Designing a nanobody against HslJ

The target, heat shock protein HslJ from Rhizobiaceae, presents a site where exposed strand backbone runs between hydrophobic side chains and several arginines. A binder must cover the nonpolar surface while leaving those charges and backbone groups with water or suitable partners. All structures and binding effects described here come from computation rather than experiment.

Target sequence: MKFFTAACAGVFLASAVSAADVPSALQGRWLAESIDGGGVIDRLQTTLEVSAEGGFFGNGGCNRYRGQLKFADKGVAFGPAAATRMACPPATMDQEMKFFRALGEVADFAYDAATRKLTLSDKAGKPLVVLARMDEPAQITITVPGAQSVERNQVAYRCGEETVIADYINAGAVSLVTLTRGDTFTVAANVLAASGAKYAGDALVWWVKGDDATLFDLTKGENDPGLTCAPDA

Starting nanobody: QVQLQESGGGLVQAGGSLRLSCAASAAIFNTYAMGWYRQAPGKERAAAAAALDLVFGNAADSVKGRFTISRDNAKNTVYLQMNSLKPEDTAVYYCAAYDIFEDRIDYWGQGTQVTVSS

Structure prediction before any mutation:
């Protein structure tokens, strides 16, 4: 007898299923590309995450959902799922409803390493959902010899109509800044300057004087005056 | 302040029916997964859900086909329809709000007693 009980997070009657029972090819974060053979709305992410512990969760398009995989001799299926019940535009609700219905019918899966896609199928082998693995962010770890601590300070800047998030990182003699500009991420190192703090990385120069900064894009030529940035109020 | 309020419990003969109600604030009703949980005498409250507001799948084999959860969105109310009641269904029934994101219950009702006589 198996139930979801929120008061007993991880204390379901089925919670004794070991992590070794979840196929590694099913684990991870997935983005739906096709539901019942139809496309998905371009800007609407329908997601699935499968944990090594056998939980599944994500966003159906509008509402978050969560459940536990069912283990059976014939394969892995999605057990009962609870969800929030927010209202969204009809097209969003339609994609979400189709996705939830499809998940409830899954009886098998296949991962294609050549395409890096996961197909969830019903018991007759009909594809129900096709998903792509979501990219995981890369990490870089740097150990600074002799540094006693790492200090970080994040400042949001308004640069014309653009927002730039600067994260200043200092560890001993090492001084860096990361610049986040929409989907673009740049790491710049502190370099010599006659005044202020100057950082260079990729094709960008970030030059801080007082509270303000100037962003130079070196691809625009040496005569470009740069973009003036002030801290967001 | 009471966040969830149950009503409708009582004494019923085996084979009978009851309908429980749980009124919630709009914020809870729209942002949580609502469910009914029961605590039999001598048992822990969260041991088994009586019915969950599921988007797919079945809640529990022991109540399969006998208990049905439903909603009235205009009244921010969930219901538990209990049919073909058995003496083993005797318990305190709680309405609860399950936080999908945090995977925990944030709010419990006060509970309503259901007693099924043989």
């Amino acid at each position: 007898m198996k139930f979801f009980t929120a008061a007993c997070a991880g204390v379901f009657l089925a919670s004794a299923v070991s992590a070794a029972d979840v196929p590694s090819a099913l684990q991870g974060r997935w983005l739906a590309e096709s539901i019942d053979g139809g496309g998905v709305i371009d800007r609407l992410q329908t997601t699935l995450e499968v944990s090594a512990e056998g939980g599944f969760f994500g966003n159906g398009g509008c509402n978050r959902y969560r459940g536990q995989l069912k283990f059976a001799d014939k394969g892995v299926a999605f057990g009962p799922a609870a969800a929030t019940r927010m209202a969204c535009p009809p097209a969003t609700m339609d994609q979400e409803m189709k996705f939830f219905r499809a998940l409830g019918e899954v009886a098998d899966f296949a991962y294609d390493a050549a395409t890096r896609k996961l197909t969830l199928s019903d018991k007759a082998g009909k594809p129900l959902v096709v998903l792509a693995r979501m990219d995981e962010p890369a990490q870089i770890t740097i150990t600074v010899p002799g540094a006693q601590s790492v200090e970080r300070n994040q400042v949001a800047y308004r640069c014309g109509e653009e927002t730039v998030i600067a994260d200043y990182i200092n560890a001993g003699a090492v001084s860096l800044v990361t610049l986040t500009r929409g989907d673009t991420f740049t790491v710049a190192a502190n370099v010599l300057a006659a005044s202020g703090a100057k950082y260079a990385g990729d094709a960008l120069v970030w030059w801080v004087k007082g509270d303000d900064a100037t962003l130079f894009d070196l691809t625009k030529g040496e005569n470009d005056p740069g973009l003036t940035c002030a801290p967001d109020a | 302040q009471v966040q969830l309020q149950e009503s409708g419990g009582g004494l019923v003969q085996a084979g009978g029916s009851l309908r429980l109600s749980c009124a919630a604030s709009a914020a809870i009703f729209n942002t949580y997964a609502m469910g009914w949980y029961r605590q039999a005498p001598g048992k822990e409250r969260a041991a088994a859900a009586a019915a969950l507001d599921l988007v797919f799948g079945n809640a529990a084999d022991s109540v399969k086909g006998r208990f049905t959860i439903s909603r009235d969105n205009a009244k921010n109310t969930v219901y538990l329809q209990m049919n073909s009641l058995k003496p083993e269904d005797t318990a305190v029934y709680y309405c609860a709000a399950y936080d999908i994101f945090e995977d925990r219950i944030d709010y419990w009702g006060q509970g309503t007693q259901v007693t099924v006589s043989s």

Numbering is sequential along each chain and follows no antibody scheme. The binder's CDR2 lies along target P80 to R85 and reaches a hydrophobic patch formed by target strand residues F56 and F78 and helix residues F100, L103 and G104. CDR3 meets the target strand carrying R64, Y65 and R66. Both chains have positions 56 and 100, so keep track of the owner. Every replacement is made in the binder and compared with the current lead, initially the starting design.

Variant 1. L54N replaces a CDR2 leucine that rests against target P80, A81 and A82 and makes a backbone hydrogen bond to target R85. Predicted binding is essentially unchanged, and the lead stays. Asparagine keeps the bond and the A81 contact, while binder L52 picks up A82, perhaps offsetting the lost packing.

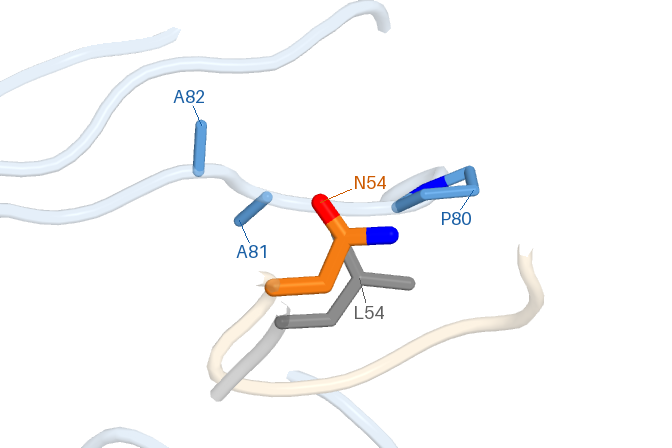
L54N beside target P80, A81 and A82, with the old side chain gray, the new one orange and target residues blue. Only one of the repeated predictions is pictured each time, with dashes for its possible hydrogen bonds; the discussion ignores those that don't recur across predictions.

Variant 2. I100E changes a CDR3 isoleucine that lies against target R64, Y65, R66 and A82, with a backbone hydrogen bond to R66. Predicted affinity decreases sharply, and the variant is dropped. No reliable pose emerges. Although glutamate might seem suited to two arginines, this position probably covers their nonpolar stems, where a charge is costly to bury.

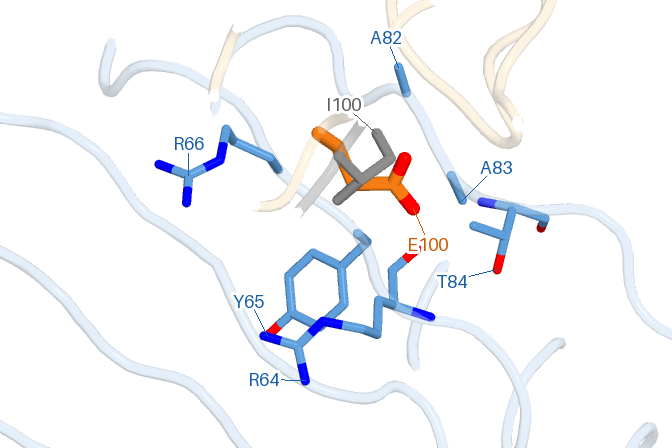
I100E overlaid on the lead's pose, near target R64, Y65, R66 and A82.

Variant 3. I100K puts lysine in the same place against target R64 to R66. This is computed to be highly unfavorable, so isoleucine remains. Again the binder cannot be placed with confidence. Repulsion from the arginines may contribute, but since both charges fare badly, the simpler inference is that the position needs a hydrophobic side chain.

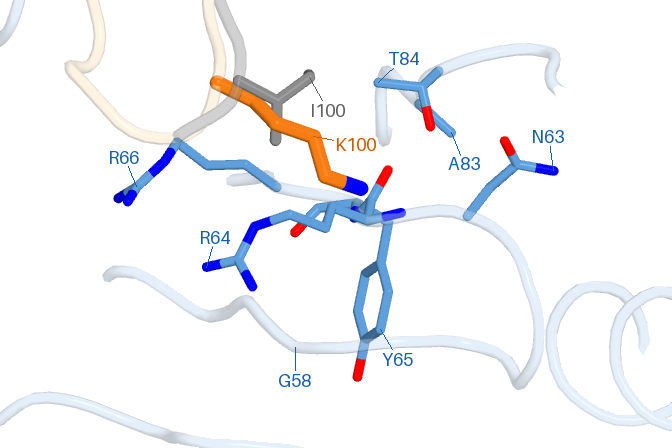
I100K overlaid on the lead's pose, near target R64, Y65 and R66.

Variant 4. L52E alters a CDR2 leucine with no consistent target contact. Predicted affinity hardly moves, and the lead is retained. The pose shifts, but glutamate finds no steady partner either, which may be why the charge is tolerated.

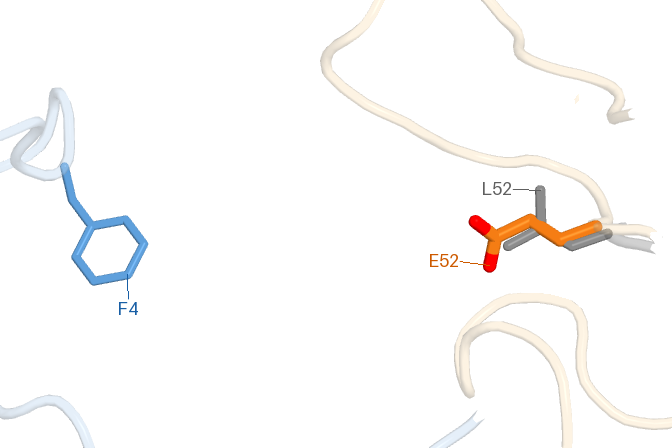
L52E with target F4.

Variant 5. L54F enlarges the leucine that covers target P80 to A82. Predicted binding is about the same, so leucine stays. In a shifted pose, phenylalanine touches the same three residues, binder L52 reaches A82, and the backbone bond to target R85 disappears. With asparagine also tolerated, position 54 appears undemanding.

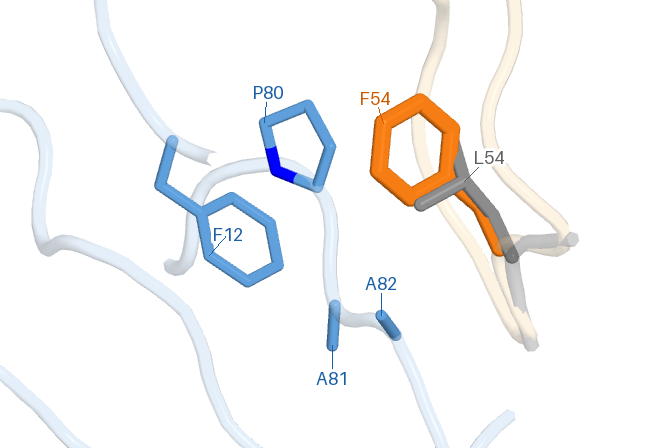
L54F beside target P80, A81 and A82.

Variant 6. R104P replaces a CDR3 arginine that has no stable contact with the target. The effect is computed to be roughly neutral, and proline is not adopted. It makes no steady contact itself. As the pose adjusts, binder F101 takes over packing against target R66 from binder D103, apparently an even trade.

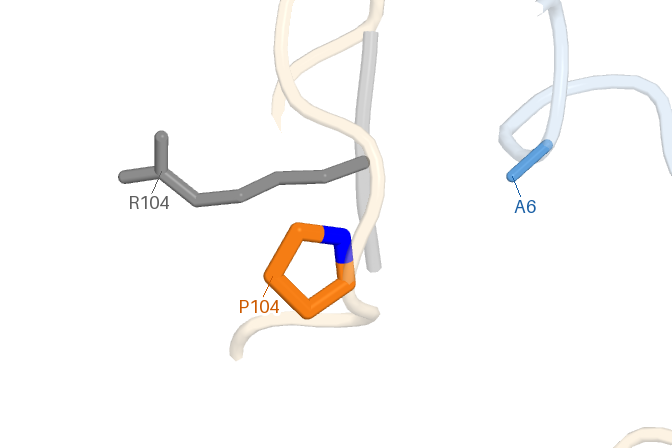
R104P with target A6.

Variant 7. D53V, L54N and V55W change three neighbors in CDR2. Binder D53 forms a salt bridge with target R85, and L54 covers target P80 to A82. V55 pairs its backbone with target A81 and touches target A81, A83 and F100. Together the replacements are predicted to weaken binding greatly and are discarded. No dependable pose is found. L54N was tolerated alone, so suspicion falls on the lost salt bridge, the bulky tryptophan, or both.

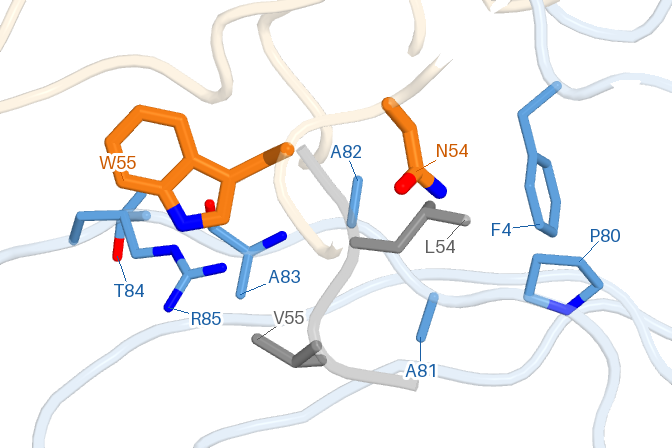
L54N and V55W overlaid on the lead's pose, along target P80 to R85.

Variant 8. F56Y adds a hydroxyl to the CDR2 ring that sits among target F56, F78, A81, F100, L103 and G104, its backbone bonded to A81. Predicted binding is improved, and this becomes the current lead. In a shifted pose, tyrosine keeps the A81 bond, trades target F56 for G79 and P80, and hydrogen bonds to the G79 backbone, while binder V55 leaves target A83. The gain plausibly comes from satisfying a backbone group at the rim of the patch while still covering most of it.

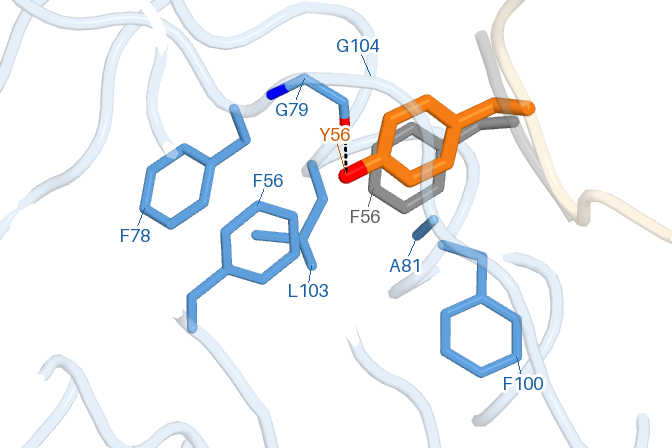
F56Y among target F56, F78, G79, A81, F100, L103 and G104.

Variant 9. R104E reverses the charge of the CDR3 arginine that lacks a steady target contact. Predicted affinity decreases, so arginine stays. Glutamate also has no steady partner, but the pose moves. Binder F101 gains target F57 and R66, while binder D53, L54 and Y98 lose packing against target R85, P80 and A82, respectively. Since proline was tolerated, the cost seems to be an indirect effect of glutamate rather than the loss of arginine.

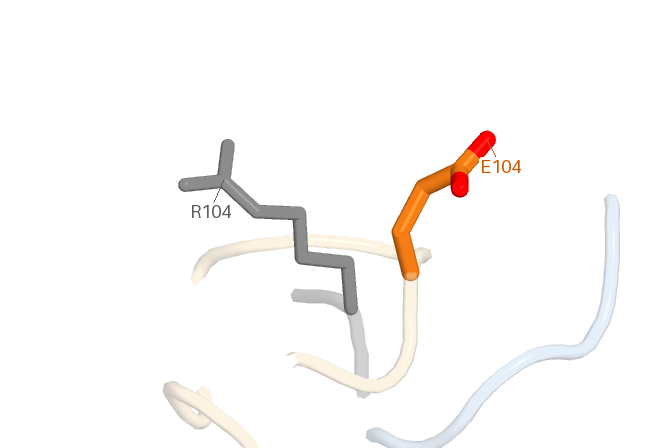
R104E with the old binder overlaid on the new pose and no target residue near enough to draw.

Variant 10. D53A, Y56F and N58E all fall in CDR2. Binder D53 pairs with target R85, Y56 occupies the hydrophobic patch and bonds to target G79, and N58 only grazes target P80. The combination is computed to be strongly unfavorable and is set aside. It yields no trustworthy pose. Phenylalanine supported a pose in the starting design, so D53A or N58E is the likelier cause, though they are not separated.

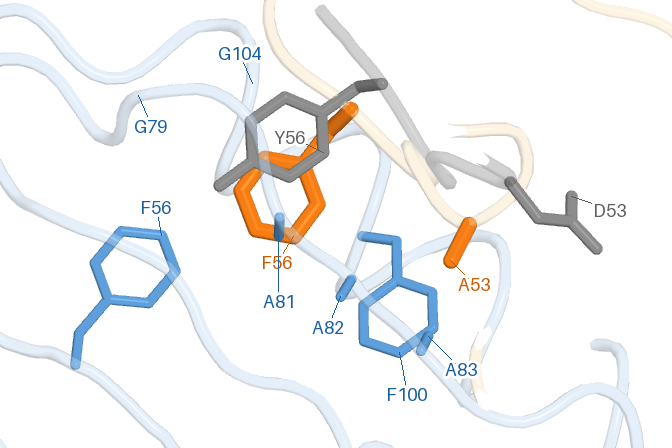
Y56F and D53A with target F56, G79, A81 to A83, F100 and G104.

Variant 11. V55W, now alone, replaces the valine that pairs its backbone with target A81 and touches target A81 and F100. Predicted binding is severely reduced, and valine is kept. The complex has no convincing pose, probably because tryptophan cannot fit where the backbones approach so closely. This replacement could account for variant 7 by itself, leaving the importance of binder D53 unsettled.

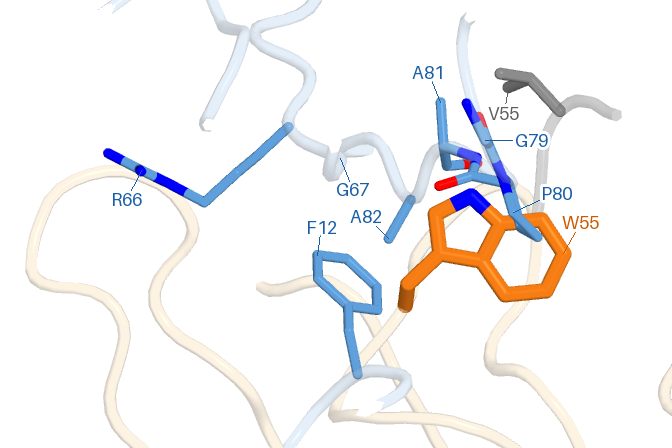
V55W overlaid on the lead's pose, near target G79, P80, A81 and A82.

Variant 12. N30R, Y56F and F101D span all three CDRs. Binder N30 brushes target T84, R85 and M86, Y56 lies in the patch bonded to target G79, and F101 rests on target R64 with a backbone bond to R66. Predicted affinity increases, giving a new lead. D101 keeps those contacts and adds a salt bridge to R64, R30 only skims M86, and binder F56 regains its original contacts without the G79 bond. The pose shifts, bringing binder A33 and V55 onto target A83 and Y98 onto R66, while L54 and Y98 leave A82. The salt bridge is an attractive explanation, but no variant isolates it.

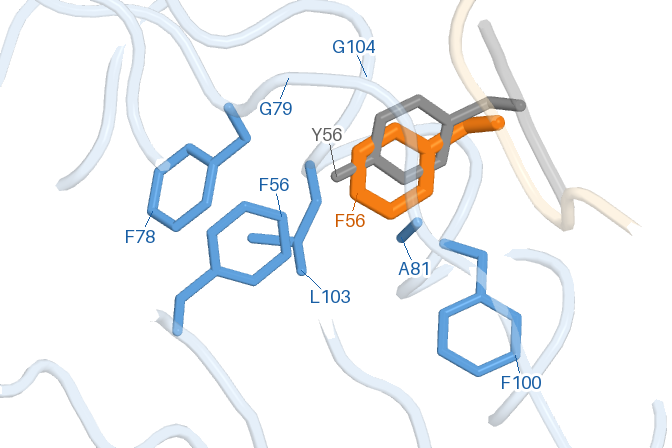
Y56F among target F56, F78, G79, A81, F100, L103 and G104.

Variant 13. I100V shortens the isoleucine, which now touches target R64, Y65, R66, A82 and A83. Predicted binding is practically unchanged, and the lead stands. Valine keeps the backbone bond to R66 and all the packing except A82, which binder Y98 takes up as it leaves R66 in a shifted pose. A smaller branched hydrophobe evidently suffices.

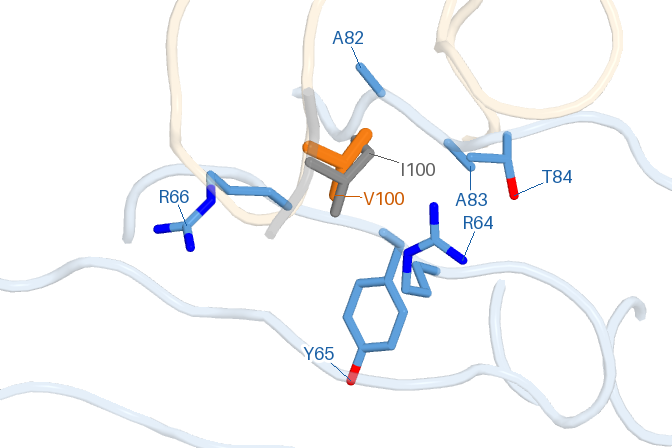
I100V beside target R64, Y65, R66, A82 and A83.

Variant 14. I100S places a small polar residue against that same target surface. It is predicted to weaken binding drastically and is not carried forward. No credible pose remains. Serine carries no charge, so the results at this position collectively suggest a need for nonpolar bulk, perhaps with branching that favors an extended backbone.

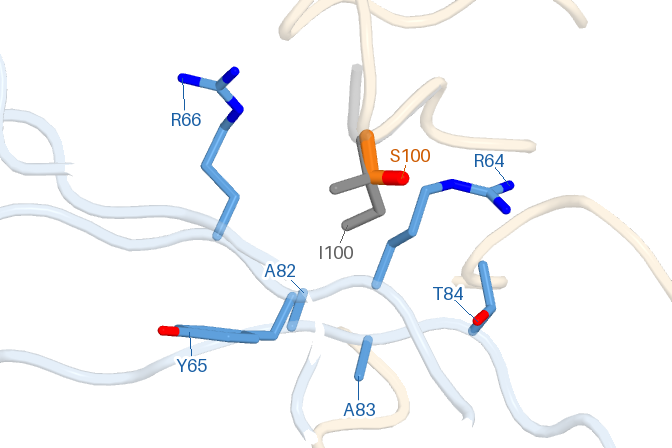
I100S overlaid on the lead's pose, near target R64, Y65, R66, A82 and A83.

Variant 15. F56I exchanges the ring that touches target F56, F78, A81, F100, L103 and G104 for a branched aliphatic group. The replacement is computed to be favorable and is adopted. Isoleucine keeps the A81 backbone bond and loses only F78 and G104. Binder R30 gains a backbone bond with target R85, while binder A33, D53 and Y98 lose packing against target A83, R85 and R66. These contacts do not clearly explain the gain. Tyrosine and isoleucine each outdo phenylalanine, in different leads, so fit may matter more than side-chain size.

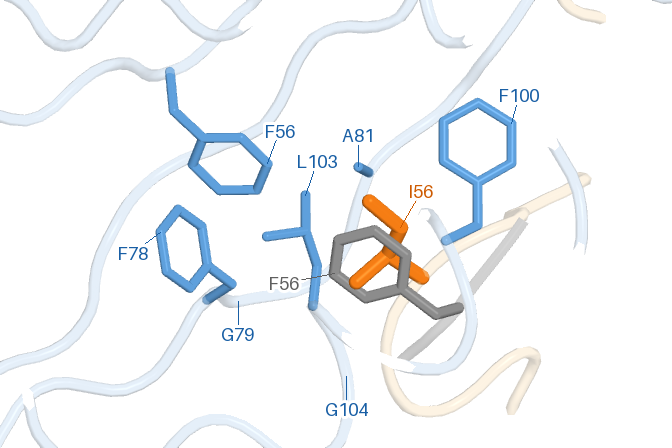
F56I among target F56, F78, G79, A81, F100, L103 and G104.

Variant 15 is the best design overall. It differs from the start by N30R, F56I and F101D, has a confidently modelled interface, and is predicted to bind far better.

Final nanobody: QVQLQESGGGLVQAGGSLRLSCAASAAIFRTYAMGWYRQAPGKERAAAAAALDLVIGNAADSVKGRFTISRDNAKNTVYLQMNSLKPEDTAVYYCAAYDIDEDRIDYWGQGTQVTVSS

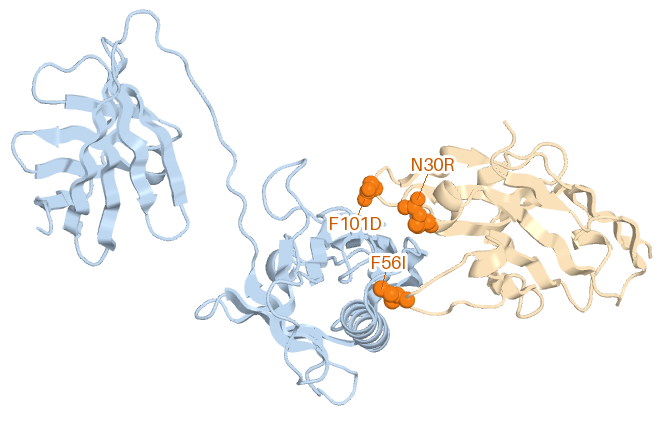
The final complex, with the target pale blue, the binder pale orange and side chains that differ from the start as orange spheres.

The predictions favor a binder that bonds to this target's exposed backbone and covers the neighboring surface with compact hydrophobic groups. Binder positions 55 and 56 pair with target A81. Position 55 suits valine, and position 56 needs to cover the patch around target F100 and L103, with isoleucine or tyrosine preferred to phenylalanine. Binder position 100 wants isoleucine or valine against target R64 to R66.

Around this core, the favored design pairs binder D101 with target R64 and D53 with target R85, while binder R30 bonds through its backbone to target R85 and M86. None of these three is tested alone. Binder positions 52 and 54 tolerate the replacements tried without predicted gain. The predictions argue against charged or small polar residues at binder position 100, tryptophan at 55 and glutamate at 104.